# Fitting a nanobody to a bacterial four-helix bundle

The helical face of this bacterial four-helix bundle protein mixes nonpolar side chains with acidic and basic ones. A binder must cover the greasy patches without burying unpaired charges or leaving polar groups short of hydrogen bonds.

Target: MSERINSYRDLKVYKKSFDFQQEIYIITKEFPLEERYSLTDQIRRSSRSIGSNIAEAWQKRLYIAHFISKLTDSDGELAETQHWIDTAYACKYISDEKKSKLFIDSEEIGRMLGGMINKPEKFCKENN

Starting nanobody: QVKLEESGGGLVQAGGSLRLSCAASERTASDYPMAWFRQAPGAEREFVAVISAGDGSTYYADSVKGRFTISRDNAKVTVYLQMNNLKREDTAVYFCAVYASSSSSSYGYWRFYWGQGTQVTVSS

Predicted starting complex, target first:
Amino acid sequence: MSERINSYRDLKVYKKSFDFQQEIYIITKEFPLEERYSLTDQIRRSSRSIGSNIAEAWQKRLYIAHFISKLTDSDGELAETQHWIDTAYACKYISDEKKSKLFIDSEEIGRMLGGMINKPEKFCKENN
Amino acid sequence: QVKLEESGGGLVQAGGSLRLSCAASERTASDYPMAWFRQAPGAEREFVAVISAGDGSTYYADSVKGRFTISRDNAKVTVYLQMNNLKREDTAVYFCAVYASSSSSSYGYWRFYWGQGTQVTVSS
């Protein structure tokens, strides 16, 4: 089986989430210094939490309830990050093109989370 | 966009049964997994059961296996939770949820959509 997943790092959704939060890190370096402890801090926190919750879900996958619960936390952080992207756009900190790219990436993450929620037995050890 | 309405909650004696219903406002909700969660006072919302889109596979939290059954009537876009042999620990607000994508012409994005909840109280 060449497709075995041995670590949360092997999950496509984790890899995508990590790249997404790194792009936000780079973009926010250009935000005004006055946002350092507000918008910049908030969007970095929420975007980084997407992947951390996925990692926790993987580690807790012995039980489907724990797995699903952590995925709902990741969804919440994804939604919060989208809110901050809209905020950054409204503040004129990012271009139309950048906003569009970030939303396309975030939608792909959401689709991958949906696949995990729809067929959790592909990831969980618990088969009841 | 998608709206969920739960019903069927109430007061029941330990060992009794209740059937919860959740009606979705749009037929497209049947294209997605639908789930039940619950939240007891002072606790975090916890997963109860999910039914897959497509083949209708079901998955349950350990605490409810063998007692609860999730099912779906795709013709009416309604999901049910049959709860048997209820225990005091099952007392909670029960929430219906769907994990779905926006169908608008702008960027779509995936979200959990939650109902308002229905109270289940199990007395001794």

Every structure and outcome here comes from prediction, and none has been measured. Residues are numbered sequentially along each chain, not by an antibody scheme. Each step mutates the running best, initially the starting nanobody, and is compared with it.

## Step 1

What do S52D in CDR2 and R111N in CDR3 do?

Prediction: Predicted affinity is much lower. Binder S52 lies against target N118 and hydrogen-bonds to its backbone, while binder R111 touches target A79 and bonds to Q82. The variant has no reliable pose. Aspartate may suit that backbone poorly, and asparagine may fall short of Q82.

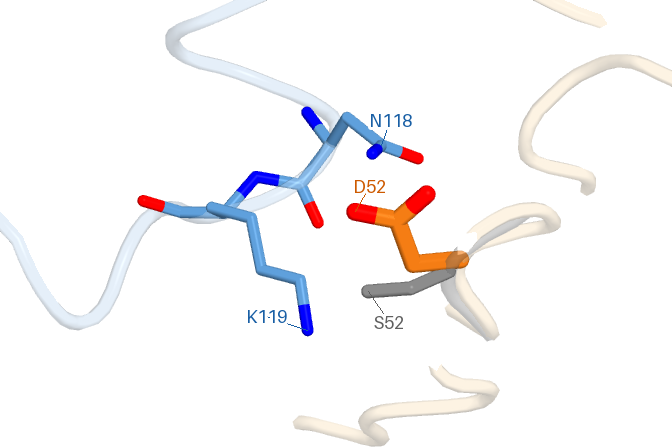
S52D, overlaid on the earlier pose near target N118 and K119, with the old side chain gray, the new orange and target residues blue. Here and below, any dashes link polar atoms that lie close in one sampled model; some don't hold up in repeat predictions, and the text doesn't count them.

## Step 2

How do G108D and F112L, both in CDR3, fare?

Prediction: They lower predicted affinity sharply. Binder G108 grazes target E107, and F112 rests on target T72, D75 and I117, its backbone bonded to D75. The new contacts are uncertain, but aspartate could repel E107, and leucine may cover less surface than the ring.

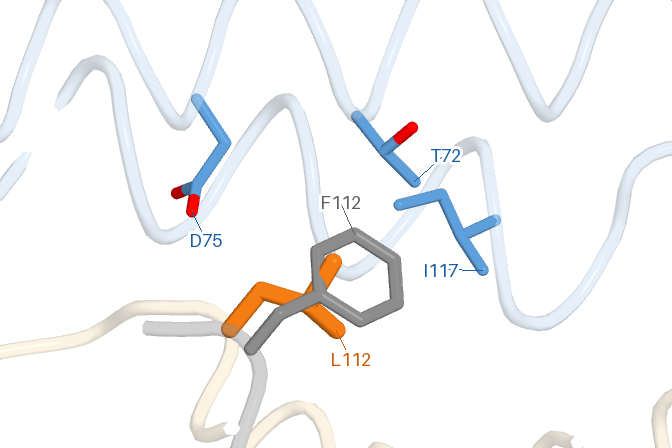
F112L beside target T72, D75 and I117.

## Step 3

What follows from pairing Y59F in CDR2 with F112G?

Prediction: Affinity is predicted to be far lower. Binder Y59 lies against target I64, P120 and E121 and hydrogen-bonds to E121. Phenylalanine lacks its hydroxyl, while glycine at 112 removes a whole ring. Either loss could explain why no convincing complex emerges.

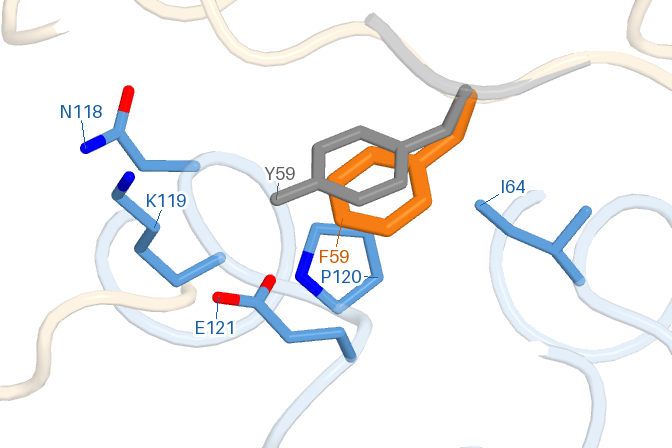
Y59F, overlaid on the earlier pose, with target I64, N118, K119, P120 and E121.

## Step 4

What happens with S52L and, in CDR3, Y99R?

Prediction: Predicted affinity falls steeply. Binder Y99 covers target D75, G110, L113, G114 and I117 and bonds to the G110 backbone. Glycines leave a helix surface exposed, which plausibly suits a flat ring better than charged arginine. Leucine also removes the S52 hydroxyl beside target N118. The variant cannot be placed reliably.

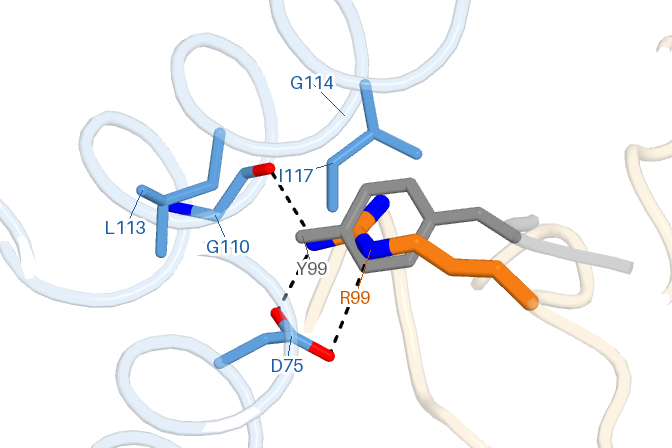
Y99R with target D75, G110, L113, G114 and I117.

## Step 5

How does CDR3 respond to Y99I and Y107N?

Prediction: The result is much lower predicted affinity, with no dependable pose. Binder Y107 contacts target S100 and F103 and hydrogen-bonds to S100. Asparagine may be too short to do the same, and branched isoleucine at 99 offers the target glycines neither a flat face nor a hydroxyl.

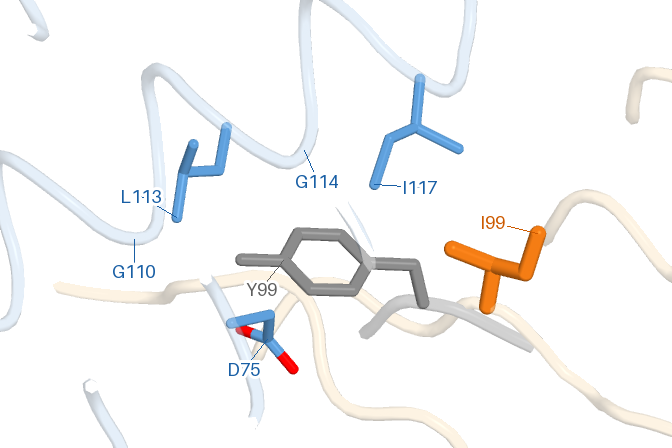
Y99I against target D75, G110, L113, G114 and I117.

## Step 6

What is the effect of Y59S with Y99F?

Prediction: Computed affinity is far lower, and the binding geometry is unresolved. Phenylalanine keeps the ring at 99 but lacks the hydroxyl for target G110. Serine at 59 gives up the ring over target I64 and P120, so the cost of that hydroxyl alone is unknown.

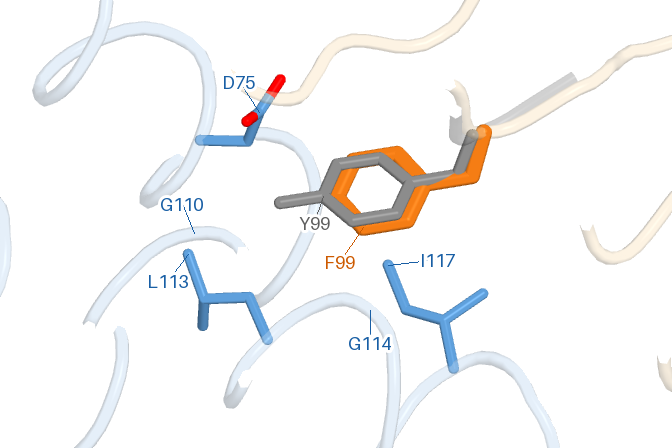
Y99F with target D75, G110, L113, G114 and I117.

## Step 7

What do S57K in CDR2 and S106P in CDR3 do?

Prediction: Predicted affinity is higher, and both mutations enter the running best. Binder S57 hydrogen-bonds to target K119, whereas K57 only brushes target E121. Binder position 106 makes no lasting contact before or after. The contacts do not explain the gain, though lysine may attract E121 or proline may stiffen the loop.

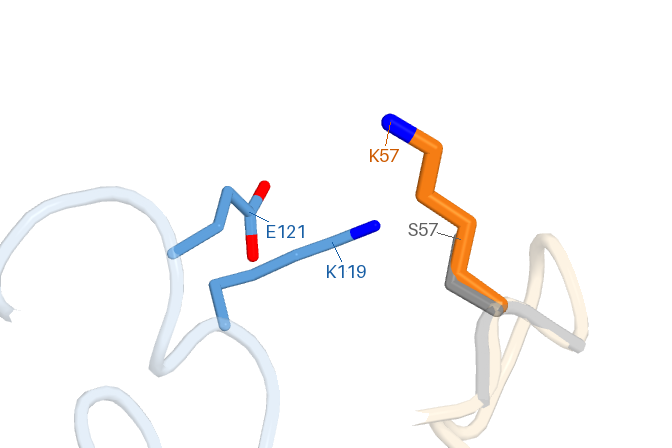
S57K near target K119 and E121.

## Step 8

How does D55S in CDR2 fare on its own?

Prediction: It makes predicted affinity much lower. Binder D55 forms a salt bridge with target K119, which neutral serine cannot reproduce, and the variant finds no reliable pose. Since nothing else changes, this charge pair probably helps anchor CDR2.

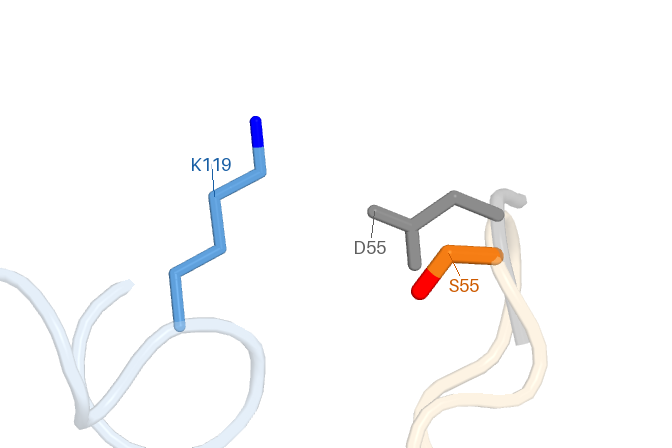
D55S beside target K119.

## Step 9

What happens when CDR3 takes Y107E and W110I?

Prediction: Modelled affinity is far lower. Binder Y107 lies on target S100, F103 and I104 and bonds to S100. Its glutamate replacement keeps only F103 and sits near target D86, a like charge. Isoleucine at binder 110 retains target G110 and R111 but loses tryptophan's contact with target E107. Repulsion and reduced packing may both contribute.

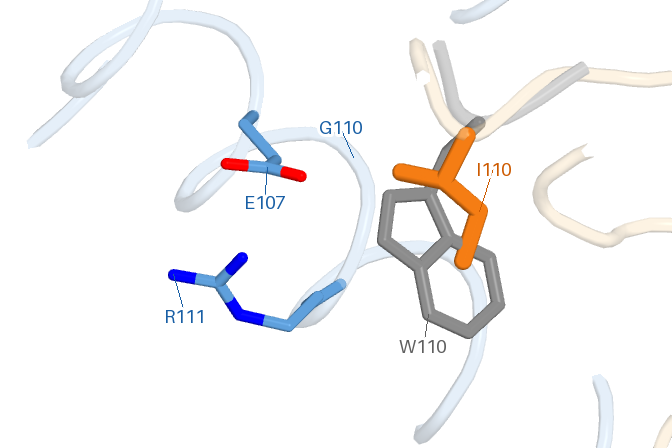
W110I with target E107, G110 and R111.

## Step 10

What do W110E and F112Q do together?

Prediction: Predicted affinity drops a long way, and no trustworthy pose remains. Polar side chains replace the binder's rings over target E107, G110 and R111 and over target T72, D75 and I117. They probably pack less well and cost more to remove from water.

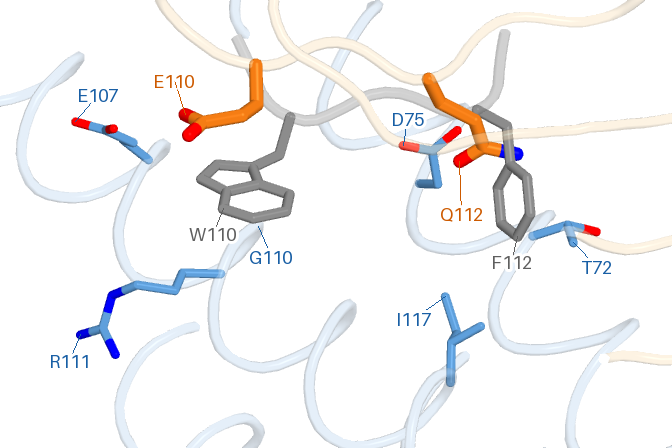
F112Q and W110E, overlaid on the earlier pose, with target T72, D75, E107, G110, R111 and I117.

## Step 11

How does D55E fare alongside Y109H in CDR3?

Prediction: Much lower affinity is predicted. Glutamate keeps the charge that pairs binder D55 with target K119, but its extra length may misalign the bridge. Histidine may cover target Q82 and F103 less well than binder Y109 does. With the pose uncertain and the mutations paired, neither can be singled out.

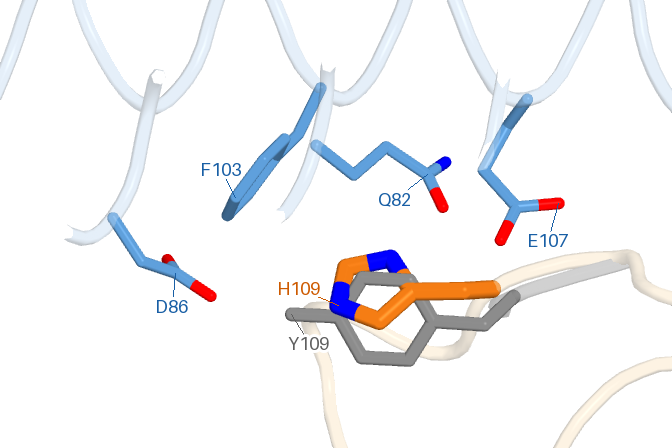
Y109H among target Q82, D86, F103 and E107.

## Step 12

What does G108H do by itself?

Prediction: Affinity is predicted to be higher, so H108 joins the running best. Where glycine only skims target E107, histidine settles against it. The gain likely reflects this added contact, from a polar ring better suited to a neighboring acid than the aspartate of step 2.

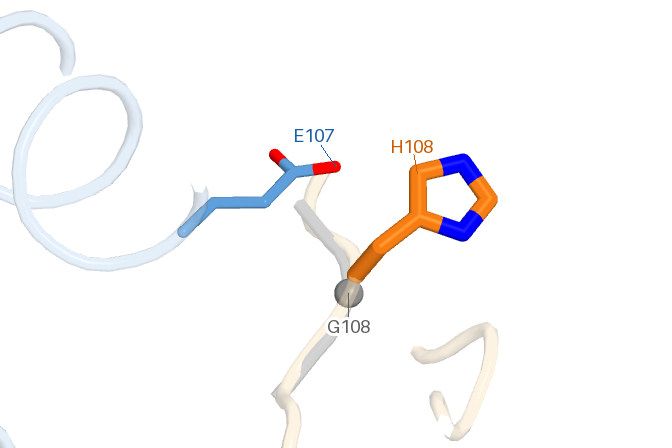
G108H beside target E107.

## Step 13

What comes of combining S52L and Y99I?

Prediction: Predicted affinity is far lower, with no settled pose. Binder S52 and Y99 bond to the target backbone at N118 and G110 respectively, which hydrocarbon side chains cannot do. This fits steps 4 and 5, but again isolates neither mutation.

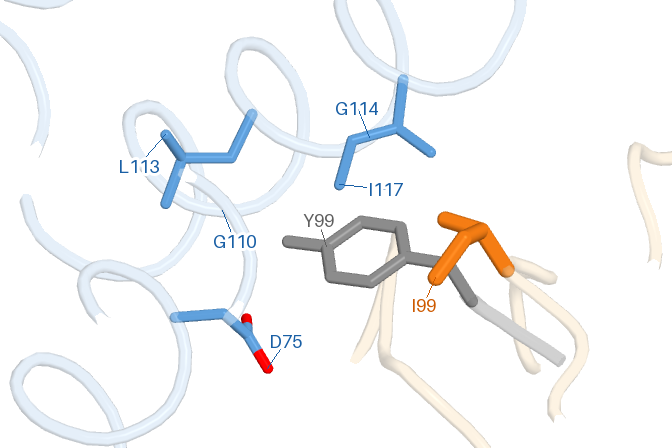
Y99I near target D75, G110, L113, G114 and I117.

## Step 14

What is the effect of A53G in CDR2 with R111D?

Prediction: The pair gives much lower computed affinity and an uncertain pose. Binder A53 bonds to target N118 through its backbone, which glycine retains but may loosen. Aspartate at binder 111 probably cannot match arginine's reach to target A79 and Q82, and could repel target D75.

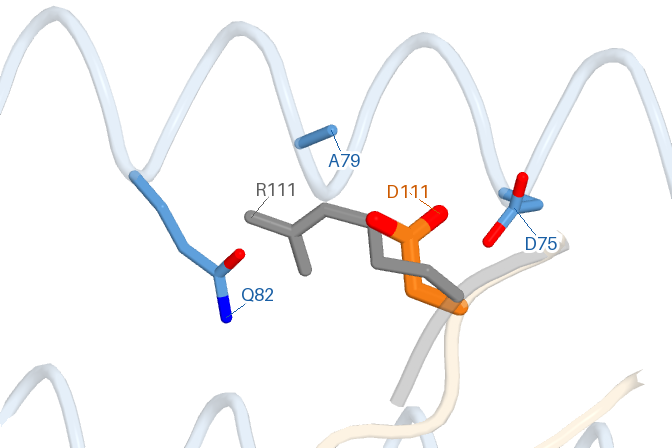
R111D, overlaid on the earlier pose, with target D75, A79 and Q82.

## Step 15

How does CDR3 respond to Y107W and Y109F?

Prediction: Predicted affinity is higher, and both mutations are kept. Binder Y107, by now without its hydrogen bond, touches target S100 and F103, and tryptophan adds I104. Binder F109 keeps tyrosine's contacts with target Q82 and F103 and gains E107. Broader aromatic packing is a plausible cause, though either mutation could be responsible.

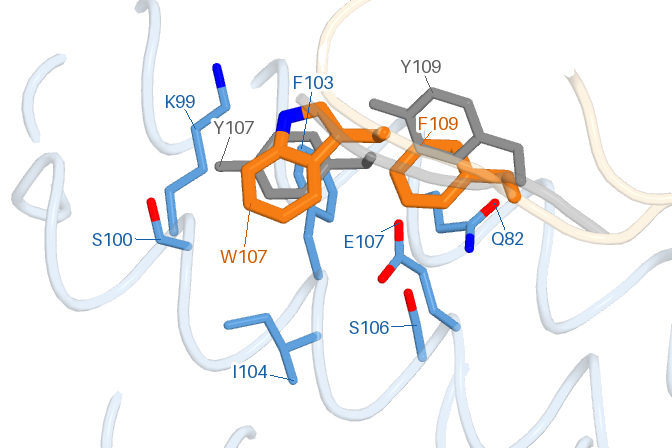
Y107W and Y109F with target Q82, K99, S100, F103, I104, S106 and E107.

## What this target asks of a binder

The best design overall carries S57K, S106P, Y107W, G108H and Y109F. Its interface is modelled with confidence, and its predicted affinity is far higher than the starting nanobody's.

Final nanobody: QVKLEESGGGLVQAGGSLRLSCAASERTASDYPMAWFRQAPGAEREFVAVISAGDGKTYYADSVKGRFTISRDNAKVTVYLQMNNLKREDTAVYFCAVYASSSSSPWHFWRFYWGQGTQVTVSS

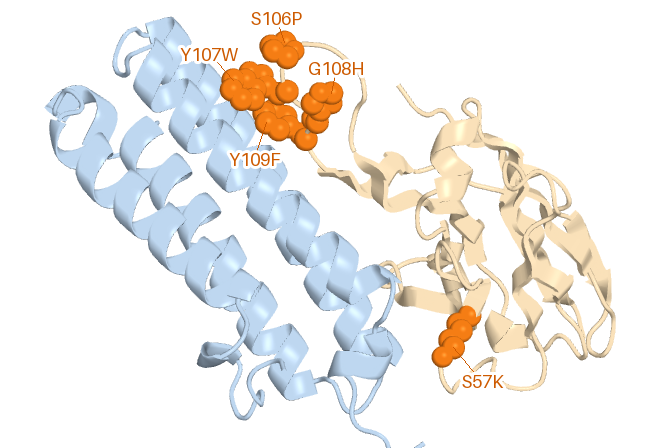
The final complex, with the target pale blue, the binder pale orange and side chains that differ from the start as orange spheres.

The predictions favor a CDR3 rich in rings: Y99 over target G110 and G114, W107 and F109 around target F103, W110 on target G110 and R111, and F112 on target T72 and I117. Binder framework residues F37 and F47 cover target I68, though no step tests them.

They also favor matched polar partners. Single mutations support binder D55 opposite target K119 and histidine at 108 beside target E107, where the final model shows a hydrogen bond from the H108 backbone. Paired mutations give less direct support to binder S52 and A53 at target N118, binder R111 at target Q82, and binder Y59 and K57 at target E121, with which K57 forms a salt bridge in the final model.

The predictions argue against trading interface rings for small, aliphatic or charged side chains, placing acids near target acids, and removing the binder's partners for K119 or the exposed target backbone.